Interviewer: The target is a fungal FK506-binding protein 1: MSEVIEGNVKIDRISPGDGATFPKTGDLVTIHYTGTLENGQKFDSSVDRGSPFQCNIGVGQVIKGWDVGIPKLSVGEKARLTIPGPYAYGPRGFPGLIPPNSTLVFDVELLKVN

The starting binder is a nanobody, numbered sequentially along its chain: QVQLQESGGGLVQPGGSLRLSCAASGFTLSDYSMSWVRQAPEKGLEWVSTIRAEDGGTYYKDSVKGRFTVSRDNAKNTLYLQMNSLKPEDAAQYYCARGEYDDYHPVSLKYGLRGQGTQVTVSS

A model of the two together, with the target as the first chain:
């Protein structure tokens, strides 16, 4: 089940959530994720660190692909977000970690909203 | 050296307008996502608006949508917040803040660098 949203961000839903609790702008979300480059090389994972990541969503605290993609998930949902460069780190990249204009792939699980 | 300086605050009546400025020095403003945040007395920092470096996209807190507009002027290296239809609940010290991706959580932006702020007062 694949859908494309703002910025050509692609959502592939892996496991359904509650279908009812969706993050609103400014909500505190708790997420497990693993991020890879398109070639499969992992660059970051909250799962590897053993603790979930928290942020306020929709407010520019994270890359734009998350700000537009995470609100489409309900609590408990697992999904894969494929995020083109403009909605990730853009032409600058993240020196030493992410090349310029990289498309990124995130396997995410939305654990909690607020 | 890297600095941000807010200005343009003042006293206005409800329904009035102000334009806040945030002058950046020591870096190119358009290379960074920038946010406006505000703090009322005895309250925490509240996010107001963001403009993104990567695509120039803008975001607004729901209570200010349609009333506030964030923008930047690259030639002047300055961020703006146009505030219209001001309400008493908008009274606060306003800060601009520069986003930097976090080395520890690379998906995150930290908005640590900010100026001293500019006061907006809305009289009833």
């Amino acid at each position: 089940m694949s859908e494309v949203i703002e910025g050509n961000v692609k959502i592939d839903r892996i496991s359904p959530g509650d279908g009812a609790t969706f993050p609103k702008t400014g909500d505190l979300v708790t997420i497990h994720y693993t991020g890879t480059l398109e070639n499969g090389q992992k660059f970051d994972s909250s799962v590897d660190r053993g603790s979930p990541f928290q942020c306020n969503i929709g407010v520019g605290q994270v890359i734009k692909g998350w700000d537009v993609g995470i609100p489409k998930l309900s609590v408990g949902e697992k999904a894969r977000l494929t995020i083109p460069g403009p909605y990730a780190y853009g032409p600058r990249g993240f020196p030493g970690l992410i090349p310029p204009n990289s498309t990124l792939v995130f396997d995410v699980e939305l654990l909690k909203v607020n | 050296q890297v600095q941000l300086q807010e200005s343009g605050g003042g006293l206005v009546q409800p329904g009035g307008s102000l334009r806040l400025s945030c002058a950046a020095s020591g870096f190119t403003l358009s290379d960074y996502s920038m946010s406006w945040v505000r703090q009322a007395p005895e309250k925490g920092l509240e996010w107001v608006s963001t403009i993104r470096a990567e695509d120039g996209g803008t975001y607004y807190k729901d209570s200010v949508k349609g009333r506030f507009t964030v923008s930047r002027d690259n030639a002047k290296n300055t961020l703006y917040l146009q505030m219209n239809s001001l309400k008493p609940e908008d009274a606060a010290q306003y800060y601009c803040a520069r986003g930097e991706y976090d080395d520890y959580h690379p998906v995150s932006l930290k908005y640590g660098l900010r100026g001293q702020g500019t006061q907006v007062t809305v009289s009833s």

Designer: All structures and binding outcomes here are computed predictions, not measurements.

Interviewer: The first variant combines E54D, G57D, Y104E and V107P. In the binder's CDR2, E54 grazes the target and G57 makes no steady contact. In CDR3, Y104 brushes target D44 and R49, while V107 rests against target F53, W66 and F106, its backbone hydrogen-bonded to I63 and Y89. Do these mutations hurt binding?

Designer: No, they are predicted to help, and this becomes the running best. P107 sits against target Y33, W66 and F106 and keeps the I63 bond. D57 forms a salt bridge with target K64, despite lying near the like-charged E6. E104 makes a backbone hydrogen bond to target R49, and D54 remains marginal. The salt bridge and a stiffer loop may both contribute, but no mutation can be credited alone.

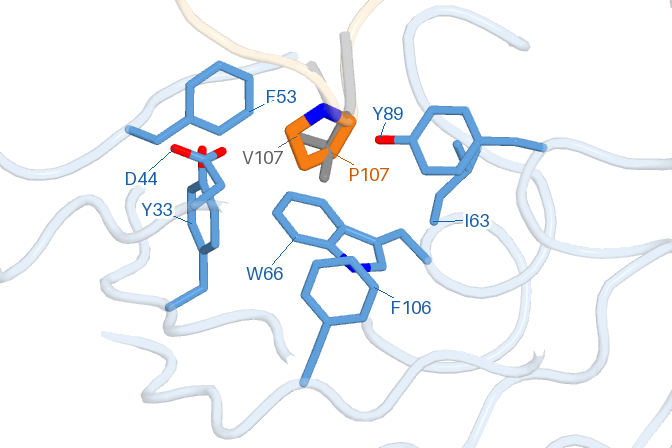
V107P, with the old side chain gray, the new one orange, and target residues including Y33, I63, W66 and F106 blue. Here and below, any dashes link polar atoms that lie close in one sampled model; the discussion ignores those that don't recur across predictions.

Interviewer: Binder L109 shares a backbone hydrogen bond with target Q61. Would you expect L109P to help engage the target?

Designer: No, it should greatly hinder engagement. No reliable binding pose emerges. Proline lacks a backbone amide hydrogen and restricts the chain's shape, so it probably disrupts the pairing with Q61.

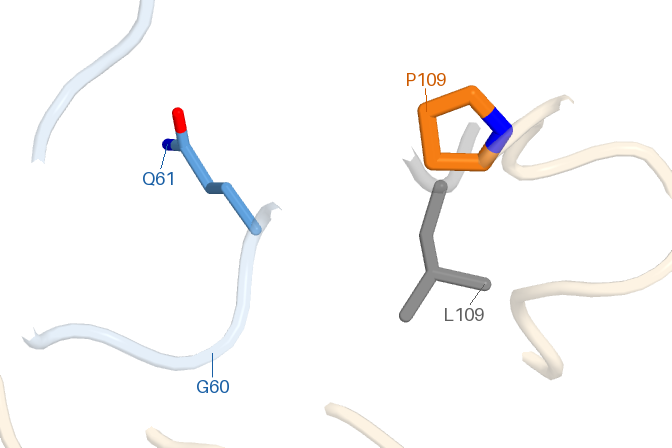
L109P laid onto the earlier design's pose, beside target G60 and Q61.

Interviewer: T50, in CDR2, only skims target V59 and G60. Would the T50R variant be preferred over the running best?

Designer: No, the running best is predicted to bind far better. The variant cannot be placed with confidence, perhaps because a long, charged arginine has no room against this target loop.

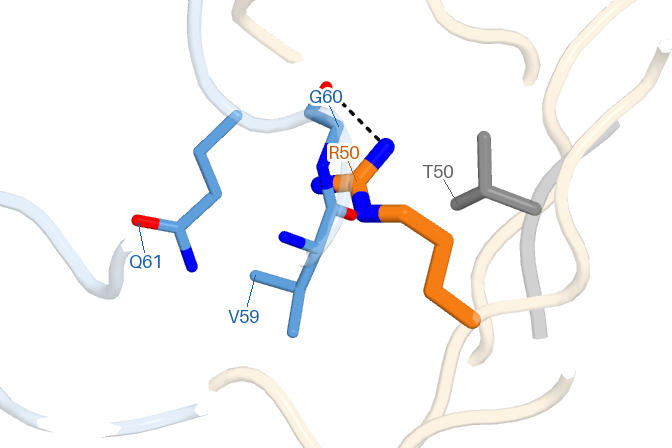
T50R with target V59, G60 and Q61.

Interviewer: Y101, in CDR3, lies against target Y89 and F94. Is binding preserved, improved or reduced following Y101L?

Designer: Reduced, in the prediction. Leucine touches the same residues, and binder D103 now meets target F94 too. A flat aromatic ring may fit those target rings better than a branched side chain does.

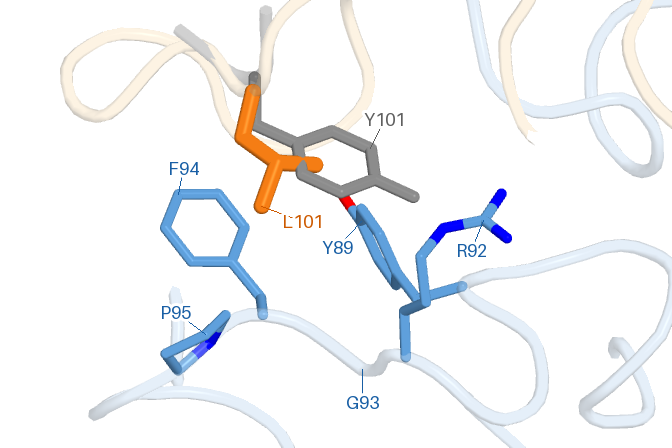
Y101L with target Y89, F94 and their neighbors.

Interviewer: S33, in CDR1, has no steady contact with the target. Does S33Q hurt binding?

Designer: No, it is predicted to help, and it is carried forward. Q33 hydrogen-bonds to the backbone of target G60. Binder L109 also gains contact with target V62, while binder D31 loses target R92. Glutamine's extra length probably lets its amide span a gap that serine cannot.

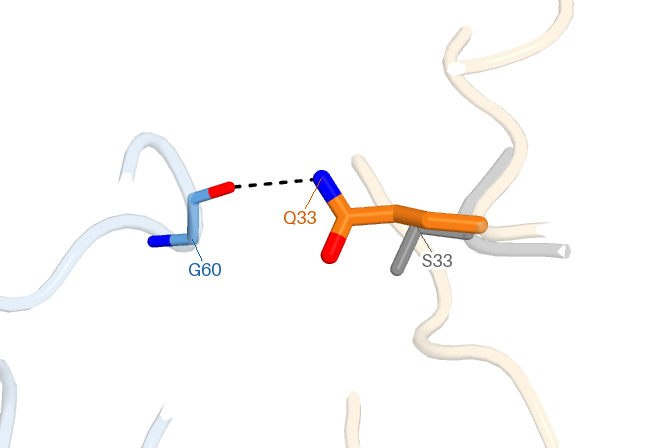
S33Q beside target G60.

Interviewer: S108, in CDR3, sits against target F53. Would you expect S108D to help engagement?

Designer: No, it should hinder it severely, and the model finds no convincing pose. Aspartate's charge is costly to remove from water, and a phenylalanine neighbor probably offers little compensation.

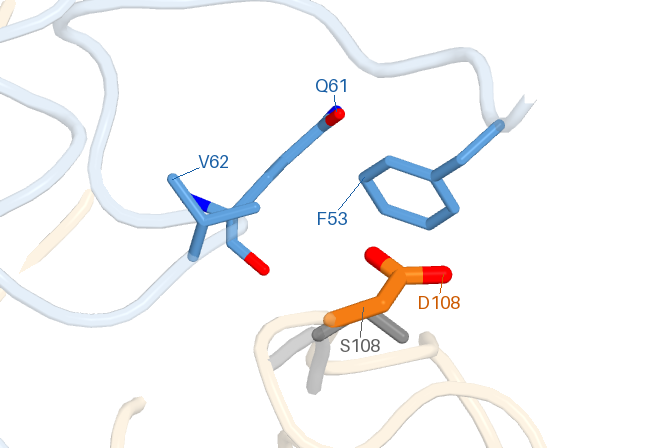
S108D with target F53, Q61 and V62.

Interviewer: Binder E104 has that backbone hydrogen bond to target R49. Would the E104W variant be preferred?

Designer: No, predicted binding is far better for the running best. W104 keeps the bond, so the contacts do not explain the drop. Tryptophan's bulk or the lost charge might matter, though the starting design does accommodate tyrosine here.

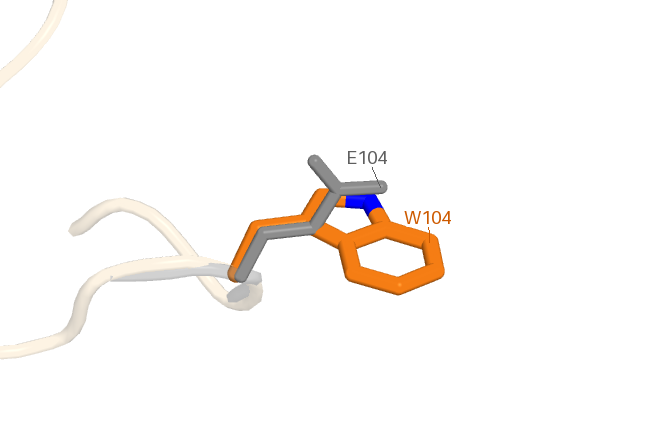
E104W, with no target residue near enough to be drawn.

Interviewer: Binder L109 now touches target V62 as well as pairing with Q61. Is binding preserved, improved or reduced following L109Y?

Designer: Preserved, according to the model, so the running best keeps leucine. Tyrosine retains the Q61 bond and the V62 contact. Together with the proline result, this suggests that the backbone matters more here than the exact side chain.

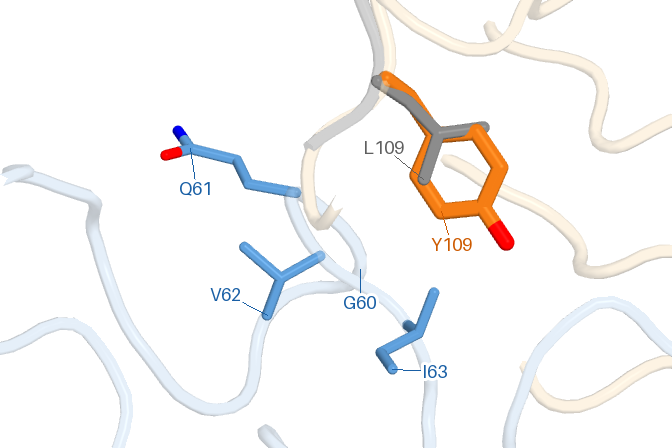
L109Y with target G60, Q61, V62 and I63.

Interviewer: Now take Q33S, D57L, P106Y and S108F together. Q33 bonds to target G60, D57 pairs with target K64, and S108 touches target F53. P106 nestles among target D44, F94 and L97, with a backbone hydrogen bond to Y89. Does this combination hurt binding?

Designer: Yes, predicted binding suffers badly, and no dependable pose remains. The large rings may crowd the CDR3 tip, while the other mutations remove groups that make polar contacts. Their separate effects cannot be untangled.

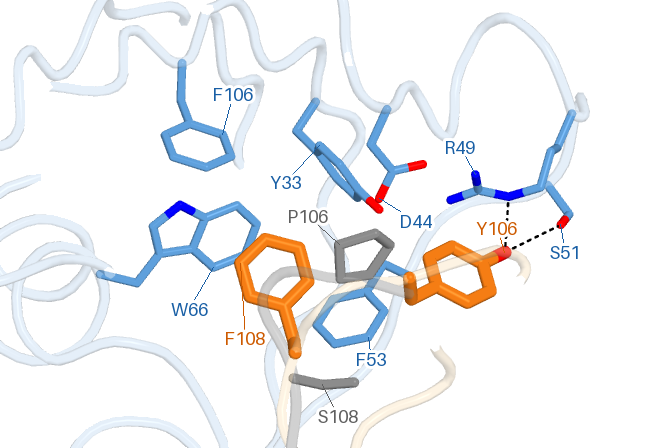
P106Y and S108F with target residues including Y33, D44, F53 and W66.

Interviewer: Back to binder Q33 and its bond to the target's G60 backbone. Would you expect Q33R to help?

Designer: No, it should strongly hinder engagement, and the binder's placement becomes uncertain. Reach alone seems insufficient: arginine may be too long, or its positive charge unwelcome near target K64.

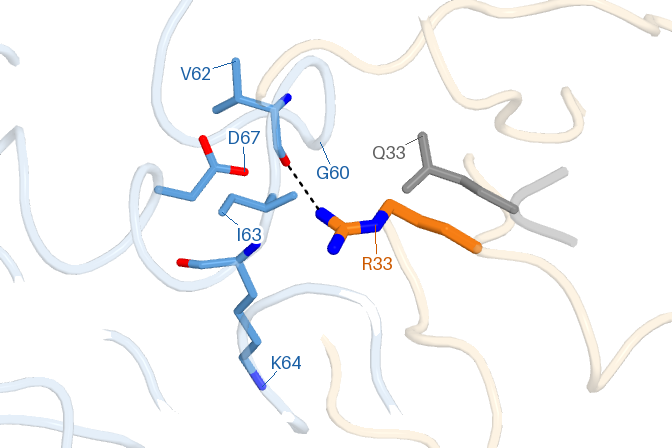
Q33R with target G60, V62, I63, K64 and D67.

Interviewer: Another variant combines R52G, D57N, S108G and L109G. R52, in CDR2, hydrogen-bonds to the target's V62 backbone, lies along K64 and forms a salt bridge with D67. D57 pairs with target K64, S108 meets target F53, and L109 holds target Q61 and V62. Would this variant be preferred?

Designer: No, the running best is expected to bind far better. The variant has no trustworthy pose. The glycines remove side chains and probably loosen the loops, and asparagine gives up a charge, but the loss cannot be assigned to any one change.

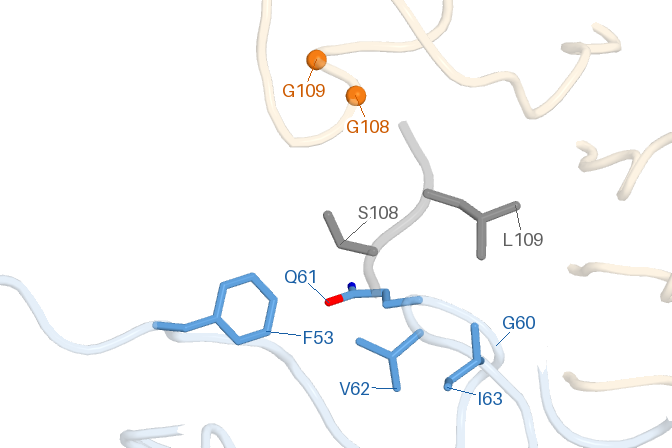
L109G and S108G laid onto the earlier design's pose, with target residues including F53, Q61 and V62.

Interviewer: Consider binder R52 alone, with its contacts to target V62, K64 and D67. Is binding preserved, improved or reduced following R52S?

Designer: Sharply reduced, in the prediction. Serine merely grazes K64. The bond from binder Q33 to target G60 and the salt bridge from binder D55 to target K64 also disappear, while other contacts form, such as binder Y59 against K64. Arginine therefore seems to help position its neighbors as well as grip the target.

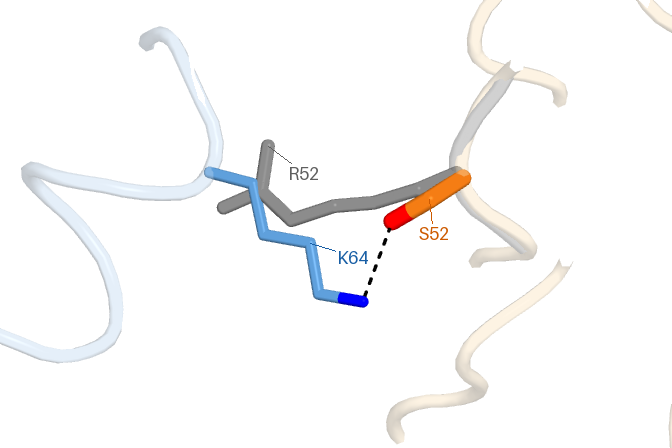
R52S beside target K64, with the old binder laid onto the new pose.

Interviewer: Binder Y101 still rests on target Y89 and F94. Does Y101M hurt binding?

Designer: Yes, the predicted loss is large. Yet methionine touches target Y89, G93 and F94, and binder D103 and P106 gain contacts with target F94 and F43, respectively. Added contacts need not mean a better fit. As with leucine, the missing aromatic ring is a plausible cause.

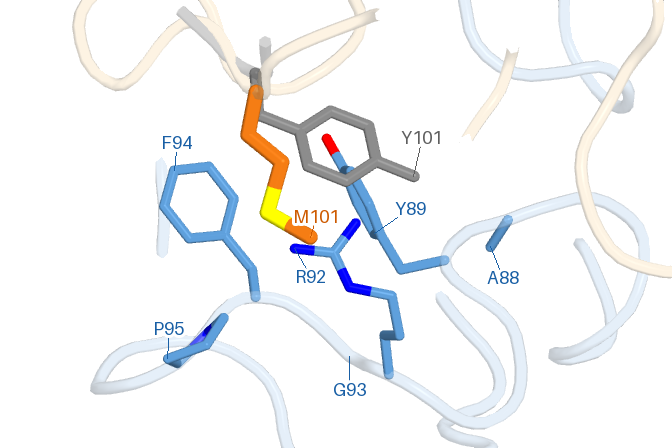
Y101M with target residues including Y89, G93 and F94.

Interviewer: D103, in CDR3, only brushes target F94. Would you expect D103K to help engagement?

Designer: Yes, it should help, and it joins the running best. K103 settles against F94, and binder D31 regains target R92. Lysine's long hydrocarbon stem and positive charge probably suit an aromatic ring better than a short, negative aspartate does.

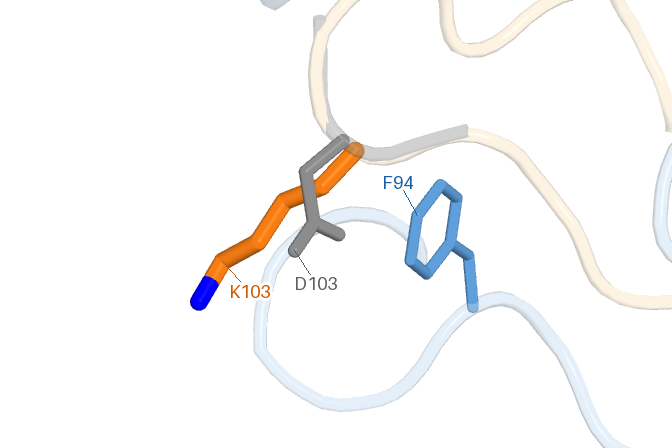
D103K beside target F94.

Interviewer: R52K puts lysine in place of the binder arginine that contacts target V62, K64 and D67. Would that variant be preferred?

Designer: No, the running best binds far better in the model, and the variant has no credible pose. Positive charge alone appears inadequate. Arginine's broad guanidinium group can donate hydrogen bonds in several directions, which may let it link V62 and D67 as neither lysine nor serine can.

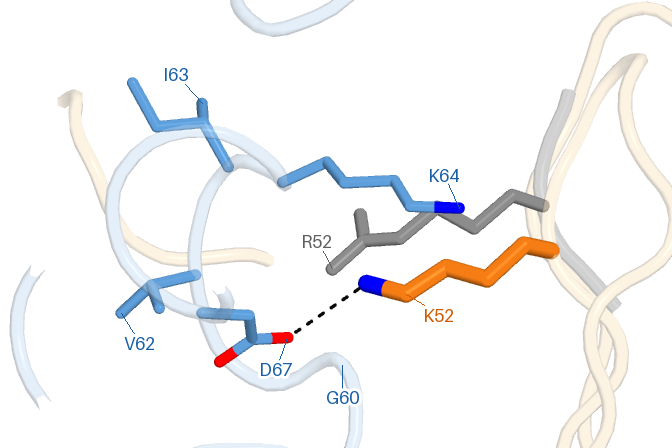
R52K with target G60, V62, I63, K64 and D67.

Interviewer: Y32, in CDR1, makes no lasting target contact. Is binding preserved, improved or reduced following Y32V?

Designer: Predicted binding is preserved, and the running best keeps tyrosine. Valine makes no steady contact either, so this side chain probably contributes little to the interface.

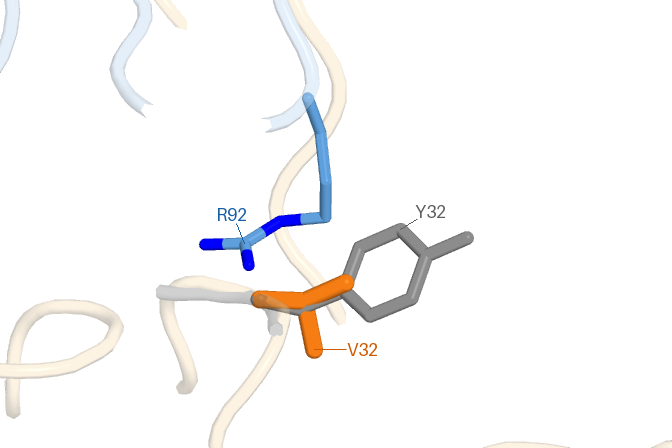
Y32V with target R92.

Interviewer: Which design is best overall?

Designer: The one carrying S33Q, E54D, G57D, D103K, Y104E and V107P. It is predicted to bind far better than the start, with a confidently modelled interface: QVQLQESGGGLVQPGGSLRLSCAASGFTLSDYQMSWVRQAPEKGLEWVSTIRADDGDTYYKDSVKGRFTVSRDNAKNTLYLQMNSLKPEDAAQYYCARGEYDKEHPPSLKYGLRGQGTQVTVSS

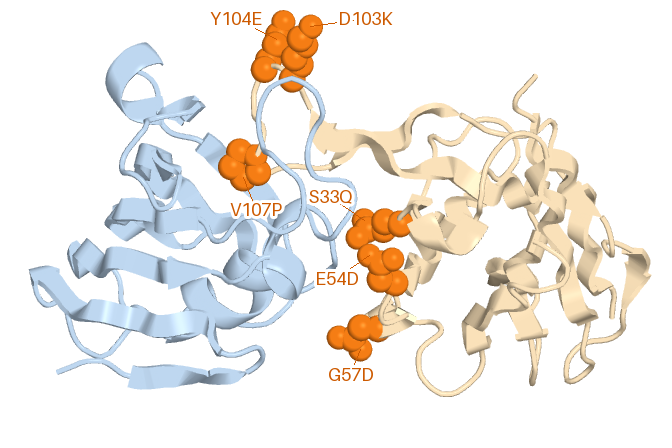
The final complex, with the target pale blue, the binder pale orange, and side chains that differ from the start as orange spheres.

Interviewer: What does this target want from a binder?

Designer: The predictions favor a compact CDR3 tip among the target's aromatic residues: binder P106 against target F94 and L97, P107 against target Y33, W66 and F106, and a small, neutral S108 beside target F53. Backbone hydrogen bonds to target Y89, I63 and Q61 hold that stretch, with leucine or tyrosine serving at binder position 109. Around target F94, they favor the binder's aromatic Y101 and long K103.

Along the target's G60 to D67 segment, they favor precise polar contacts: arginine at binder position 52, glutamine at 33, and aspartates at 55 and 57 facing target K64, though neither aspartate is tested alone.

They disfavor proline at binder position 109, aspartate at 108, tryptophan at 104, arginine at 33 or 50, leucine or methionine at 101, and replacing R52 with serine or even lysine.